# Editing a minibinder against RNA-binding protein KhpA

Target, KhpA: MADNDKEFVEYVVKAIVDNPGKVKVNRKVDEMGVLIELTVDPADMGKIIGKEGRTAKAVRTLLRVLGAQTNARINLKIIEPEGGTAGGRAAAPLDEDEEAPQTTTKDDLKELTDEE

Starting binder: PPGMSRAEKEERAMRLLRRIYYLAGLPPGEEVREVFENLREAFESLDRAIEALEFLVEIAERQRQ

The two are predicted to dock like this:
């Protein structure tokens, strides 16, 4: 199976981290489209997220572009280790709401009305 | 020529990014520069960033064919 999105994530992440052997990429299809779950060595979390989340943002943008070619919505989820990392909260909420395709429905015109 | 300048490498990376957007049918917009800067920061060198972008272009071209 040609999982080009998974292959790209694996390539990029292994090129960035110190522990490429600990990189695990799971690909799932769900109601939001394709979900790429990325696991790395906890010591590499900072490298994958990057300063102010910029590395993760860049990877997500490239995945969005790749997914557009195949009409797939590709979501990247960086799996947080449970061991007391606060970074997961800071990193997780940015991507799902702001990039989510809420603009594709007719409700875009209704946003100036609060008729809910 | 060996040892392409930093500026030449940056230009190549930007062209690869724009090509990726083009192959996907998306306007590259202003974010292309930000994506490049963030990738450059993530990789140890521009060469590695360029190789990753070249790989993505190969993927996009394969999907198109």
């Amino acid at each position: 199976m040609a999982d080009n999105d998974k292959e790209f994530v694996e390539y990029v992440v292994k090129a960035i981290v110190d522990n490429p052997g600990k990189v695990k990429v799971n690909r799932k299809v769900d109601e939001m489209g394709v979900l790429i779950e990325l696991t790395v060595d906890p010591a590499d979390m900072g490298k994958i997220i990057g300063k102010e989340g910029r590395t993760a943002k860049a990877v997500r943008t490239l995945l969005r572009v790749l997914g557009a070619q195949t009409n797939a919505r590709i979501n990247l989820k960086i799996i947080e280790p449970e061991g007391g990392t606060a970074g997961g909260r800071a990193a997780a909420p940015l991507d799902e709401d702001e990039e989510a395709p809420q603009t594709t429905t007719k409700d875009d015109l209704k946003e100036l009305t609060d008729e809910e | 020529p060996p040892g392409m300048s930093r500026a030449e490498k940056e230009e190549r990376a930007m062209r690869l990014l724009r090509r990726i957007y083009y192959l996907a049918g998306l306007p590259p917009g202003e974010e292309v520069r930000e994506v490049f800067e963030n990738l450059r920061e993530a990789f140890e060198s521009l060469d590695r960033a360029i190789e990753a972008l070249e790989f993505l272009v190969e993927i996009a071209e394969r999907q198109r064919q």

All structures here are modeled, and every binding effect is predicted rather than measured.

## Trial 1: A42S + E51K

The target is predicted to bind A42S + E51K about as readily as the starting design, which remains the current lead. Binder S42 keeps alanine's contacts with target I16 and T55 and adds a hydrogen bond to T55, without evident benefit. Binder position 51 only grazes target Y11 with either charge.

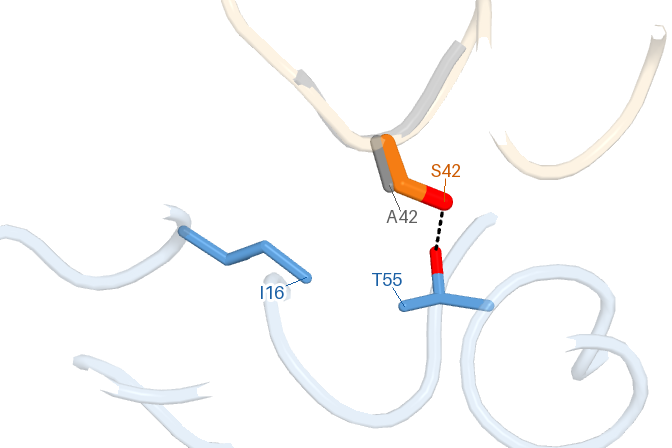
A42S beside target I16 and T55, with the old side chain gray, the new one orange and target residues blue. Only one of the repeated predictions is pictured each time, with dashes for its possible hydrogen bonds; only those that persist from model to model count as bonds in the text.

## Trial 2: A24T + E31D + A60L

A24T + E31D + A60L sharply lowers predicted affinity and is dropped. Binder T24 keeps target V65 but loses Q69, and the shorter D31 gives up the salt bridge to target R64. Binder L60 adds contact with target L66 and Q69, yet the combination suffers, with no single edit isolated.

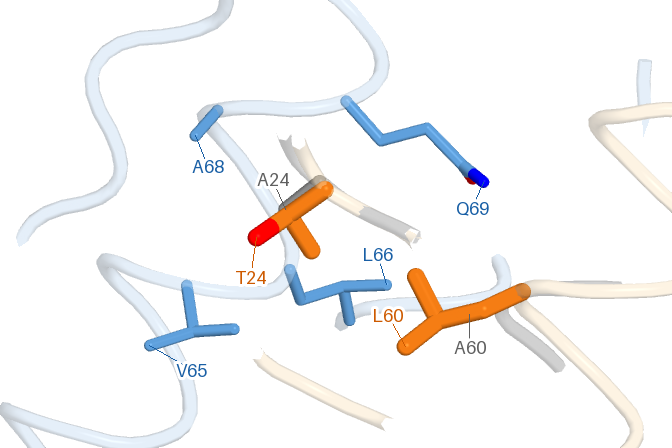
A24T and A60L with target V65, L66, A68 and Q69.

## Trial 3: V35T

V35T is predicted to bind more tightly than the current lead, and replaces it. Threonine resembles valine in shape but carries a hydroxyl. It stays against target L62 and trades T61 for A58, while binder F43 gains target V12 and binder I59 loses target L66. No new hydrogen bond appears, so a subtle reseating may be responsible.

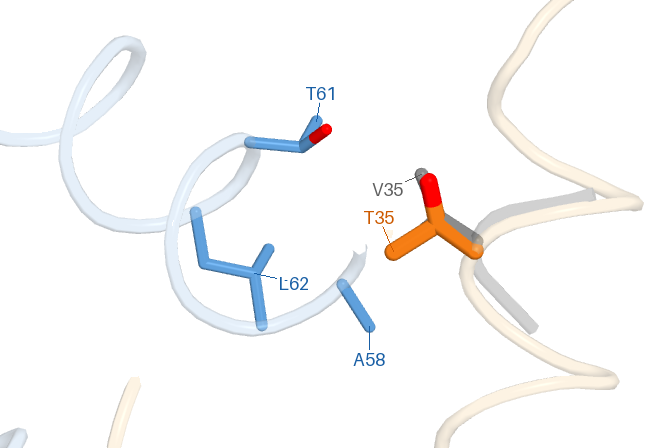
V35T with target A58, T61 and L62.

## Trial 4: E34W

With E34W, the binder is expected to bind far less tightly, so the edit is dropped. Binder E34 pairs with target K57, whereas tryptophan finds no lasting partner. The pose shifts, breaking the bridge from binder E41 to target R54 and the backbone hydrogen bond from binder L23 to target Q69. This basic patch appears to favor acidic partners.

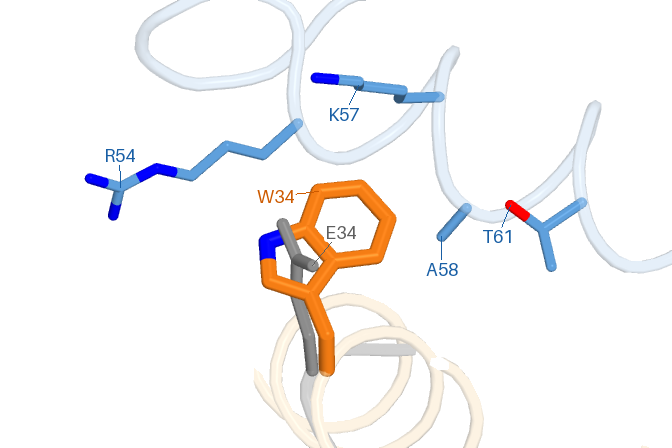
E34W with target R54, K57, A58 and T61.

## Trial 5: R48L + L56G

R48L + L56G is predicted to make a stronger binder than the current lead, and both edits are kept. Binder position 48 loses its hydrogen bond to the backbone of target A15, and glycine largely withdraws position 56 from target F8, L62 and L66. Binder E31 regains its bridge to target R64, but binder E44 approaches the similarly charged target D18. These contacts do not readily explain the gain.

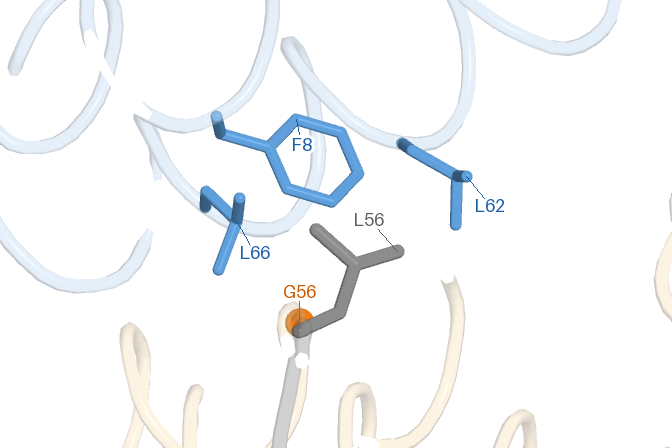
L56G with target F8, L62 and L66.

## Trial 6: Q63N

Q63N is predicted to be neutral for binding and is not adopted. The shorter amide loses a hydrogen bond to the backbone of target L66, keeps one to Q69 and gains one to N4. Binder R62 also settles against target N4. The exchanges seem to balance.

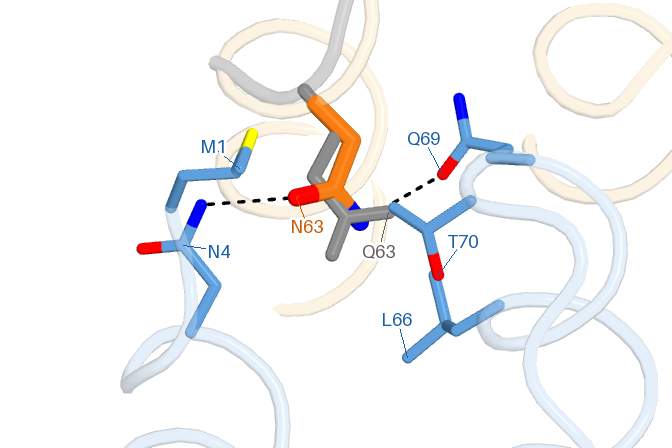
Q63N with target N4, L66, Q69 and T70.

## Trial 7: A52Y + G56D

The A52Y + G56D variant is predicted to associate far less readily than the current lead and is discarded. Binder Y52 extends from target Y11 to V12 and A15, while D56 brings a carboxylate against target F8. Binder E44 loses its bridge to target K47. Crowding, or charge on a hydrophobic surface, could be the cost.

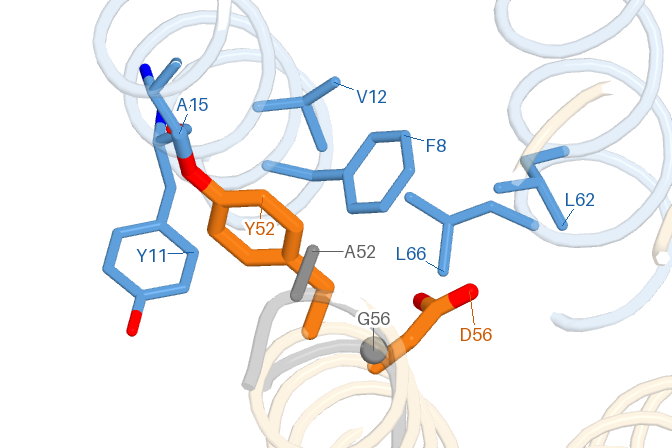
A52Y and G56D with target F8, Y11, V12 and A15.

## Trial 8: L23S

L23S greatly lowers predicted affinity and is dropped. The backbone hydrogen bond to target Q69 survives, but binder Q63 loses target T70 and its bond to the L66 backbone. Leucine may act indirectly, supporting the binder's helices, since serine is less hydrophobic and a poorer helix former.

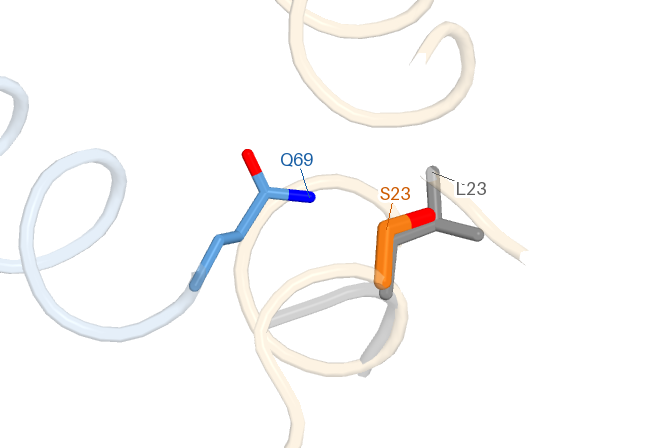
L23S with target Q69.

## Trial 9: L17I + Q63N + R64A

L17I + Q63N + R64A is modeled as tighter than the current lead, and all three edits carry forward. Binder positions 17 and 64 only skim target L62 and Q69, respectively, before and after. Binder N63 again bonds to target N4 and Q69, while binder E31 loses its bridge to target R64. Q63N alone looks neutral, so the gain may involve the peripheral edits or the combination.

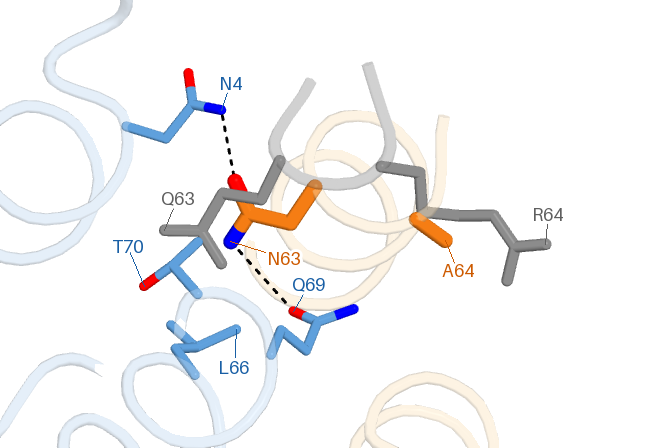
Q63N and R64A with target N4, L66, Q69 and T70.

## Trial 10: A42R + N63Y

With A42R + N63Y, binding is expected to be much weaker, and neither edit stays. Binder Y63 reaches target N4, Q69 and T70 but lacks the amide's hydrogen bonds. Binder R42 still meets target I16 and T55, while neighboring E41 loses its bridge to target R54. Either polar loss could matter.

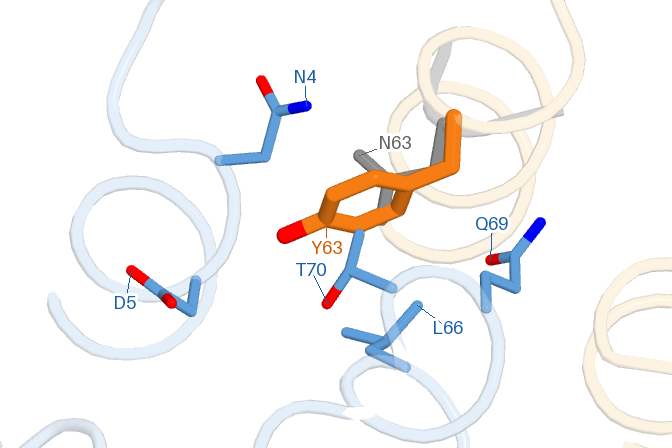
N63Y with target N4, L66, Q69 and T70.

## Trial 11: Y21H + A24E + E41S

In predicted binding, Y21H + A24E + E41S leaves the binder far inferior to the current lead and is set aside. Binder H21 retains target V65, but S41 cannot form a salt bridge with target R54. Binder E24 brings charge against hydrophobic target V65 and L66 and bonds to the Q69 backbone, while binder L23 and A60 lose their backbone bonds to Q69.

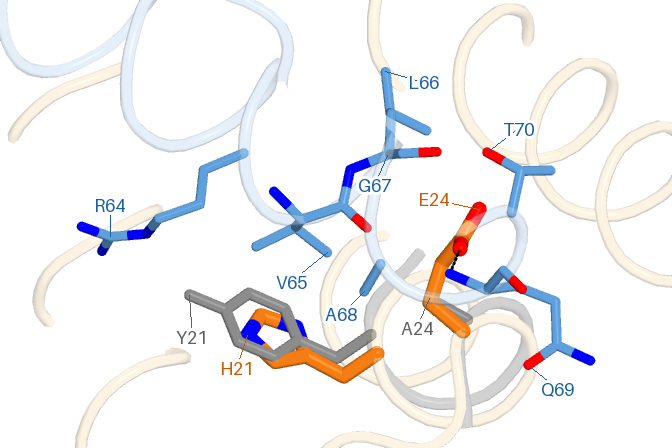
A24E and Y21H with target V65, L66 and Q69.

## Trial 12: L23N + A24V + E34Y

L23N + A24V + E34Y is predicted to destabilize binding strongly and is dropped. Binder N23 and V24 preserve their predecessors' contacts around target V65 and Q69, but Y34 forfeits the bridge to target K57. The result echoes both L23S and E34W, without separating the causes.

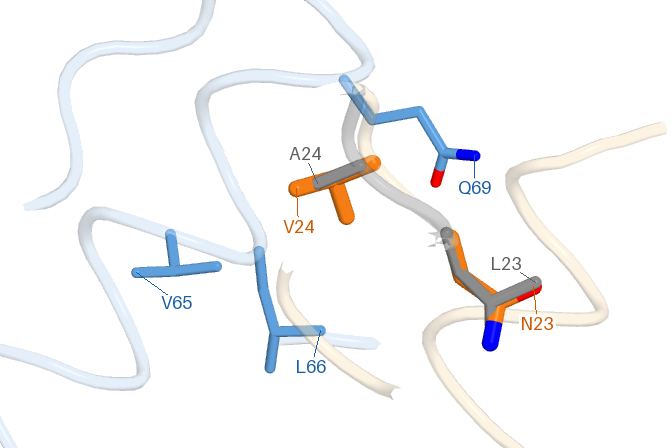
A24V and L23N with target V65, L66 and Q69, the old binder overlaid on the new pose.

## Trial 13: F43M + A64L

The target is predicted to bind F43M + A64L less readily than the current lead, which stands. Binder M43 touches target A15 and I16 as phenylalanine does, and position 64 stays marginal to target Q69. A rigid ring may suit this hydrophobic patch better than a flexible chain, though A64L could also contribute.

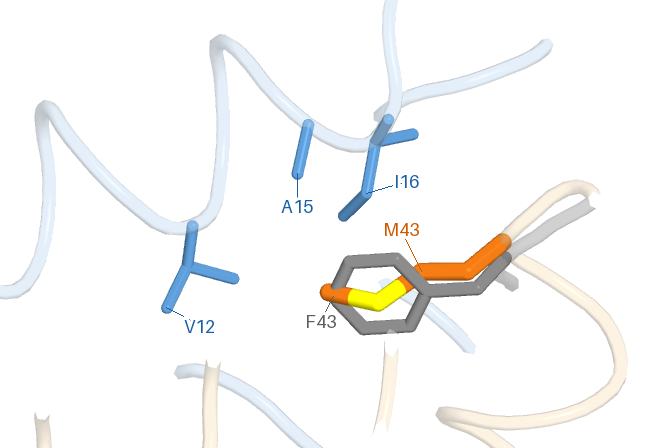
F43M with target V12, A15 and I16.

## Trial 14: Y21F + R40L + L48W

Y21F + R40L + L48W cuts predicted affinity steeply and is discarded. Binder F21 still rests on target V65, position 40 stays off the target, and W48 merely brushes target A15. Binder E31 even regains target R64. The contacts leave the loss unexplained.

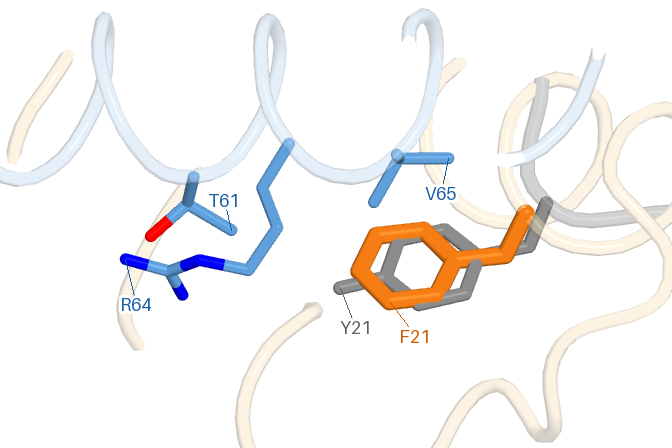
Y21F with target T61, R64 and V65.

## Trial 15: N63Q

N63Q is indistinguishable from the current lead in computed binding, so asparagine stays. Glutamine recovers the hydrogen bond to the target L66 backbone but gives up the one to N4, and binder R62 loses its packing against N4. Either amide appears to suit this polar site.

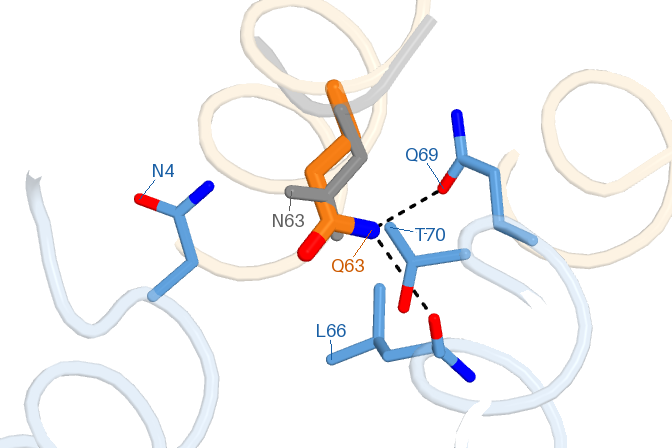
N63Q with target N4, L66, Q69 and T70.

## Trial 16: R6H + E51A + A60I

With R6H + E51A + A60I, the binder is expected to hold far less tightly, and the set is dropped. Binder positions 6 and 51 have little or no target contact. Binder I60 reaches target L66, but binder I59 loses that residue, and L23 and A24 lose target Q69. Extra bulk at 60 may displace its neighbors.

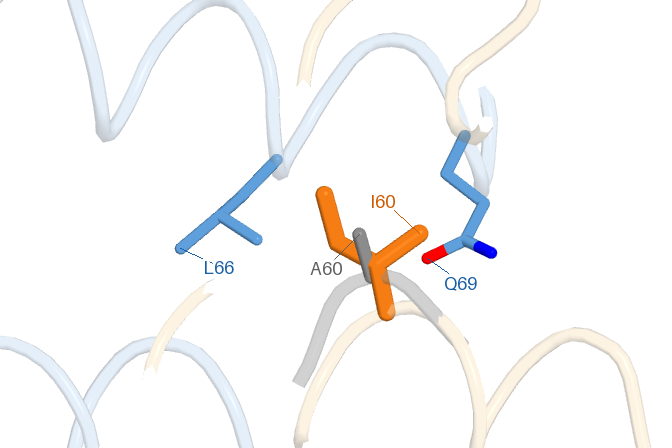
A60I with target L66 and Q69.

## Trial 17: A60N + N63Q

A60N + N63Q is predicted to bind far worse than the current lead and is not kept. Binder N60 retains the backbone bond to target Q69, but binder A24 loses Q69 and position 63 loses target T70. Since N63Q alone looks neutral, A60N is the likely cause, consistent with limited room at 60.

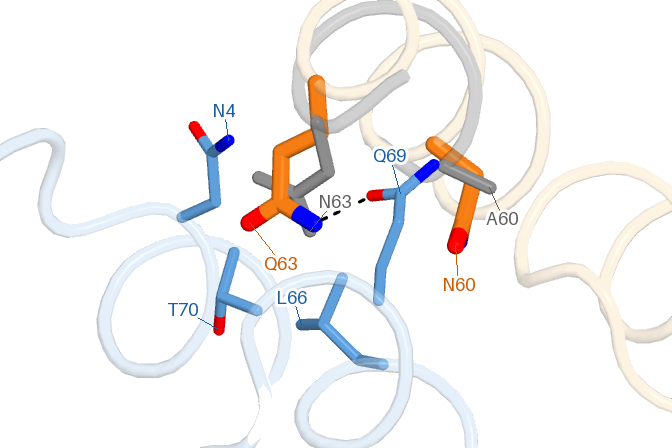
N63Q and A60N with target N4, L66, Q69 and T70.

## Trial 18: T35V

T35V is predicted to be neutral for binding, so threonine stays. Valine keeps target L62 and swaps A58 back for T61. The advantage of threonine in trial 3 therefore seems to depend on the surrounding sequence.

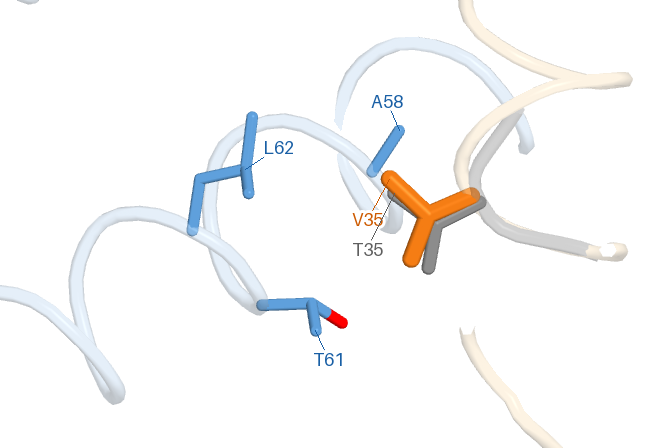
T35V with target A58, T61 and L62.

## The final design

The best design is the lead from trial 9, carrying L17I + V35T + R48L + L56G + Q63N + R64A. It is predicted to bind far better than the start, with a confidently modeled interface.

Final binder: PPGMSRAEKEERAMRLIRRIYYLAGLPPGEEVRETFENLREAFESLDLAIEALEFGVEIAERNAQ

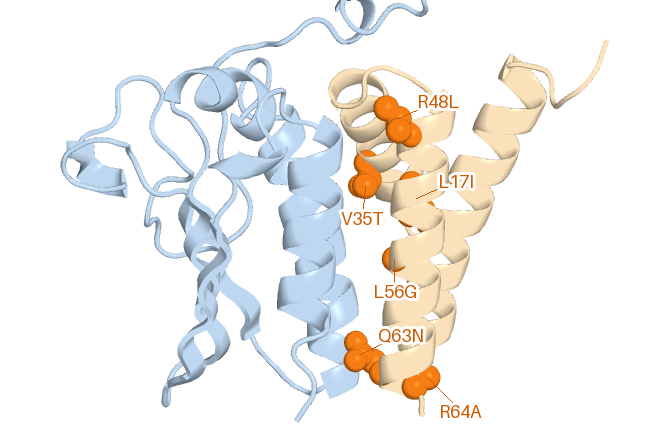
The final complex, with the target pale blue, the binder pale orange and side chains that differ from the start as orange spheres.

## What KhpA wants from a binder

The predictions favor hydrophobic coverage of the target's helices: binder Y21, A24 and L26 around target V65; T35 or V35, with L39, near target A58 and L62; A42 and F43 at target I16; A52 and F55 at target Y11; and I59 at target L66. They also favor acidic binder E34 and E41 opposite target K57 and R54, and an amide at binder 63 beside target N4 and Q69. Binder R62 bridges to target E7, while the backbones of binder L23 and A60 bond to target Q69.

The models favor keeping leucine at binder 23 and small residues at 24, 42, 52, 56 and 60. They disfavor aromatics at 34 or 63 and charge against hydrophobic patches, although much of this evidence comes from combined edits. Added contact alone does not reliably improve predicted binding.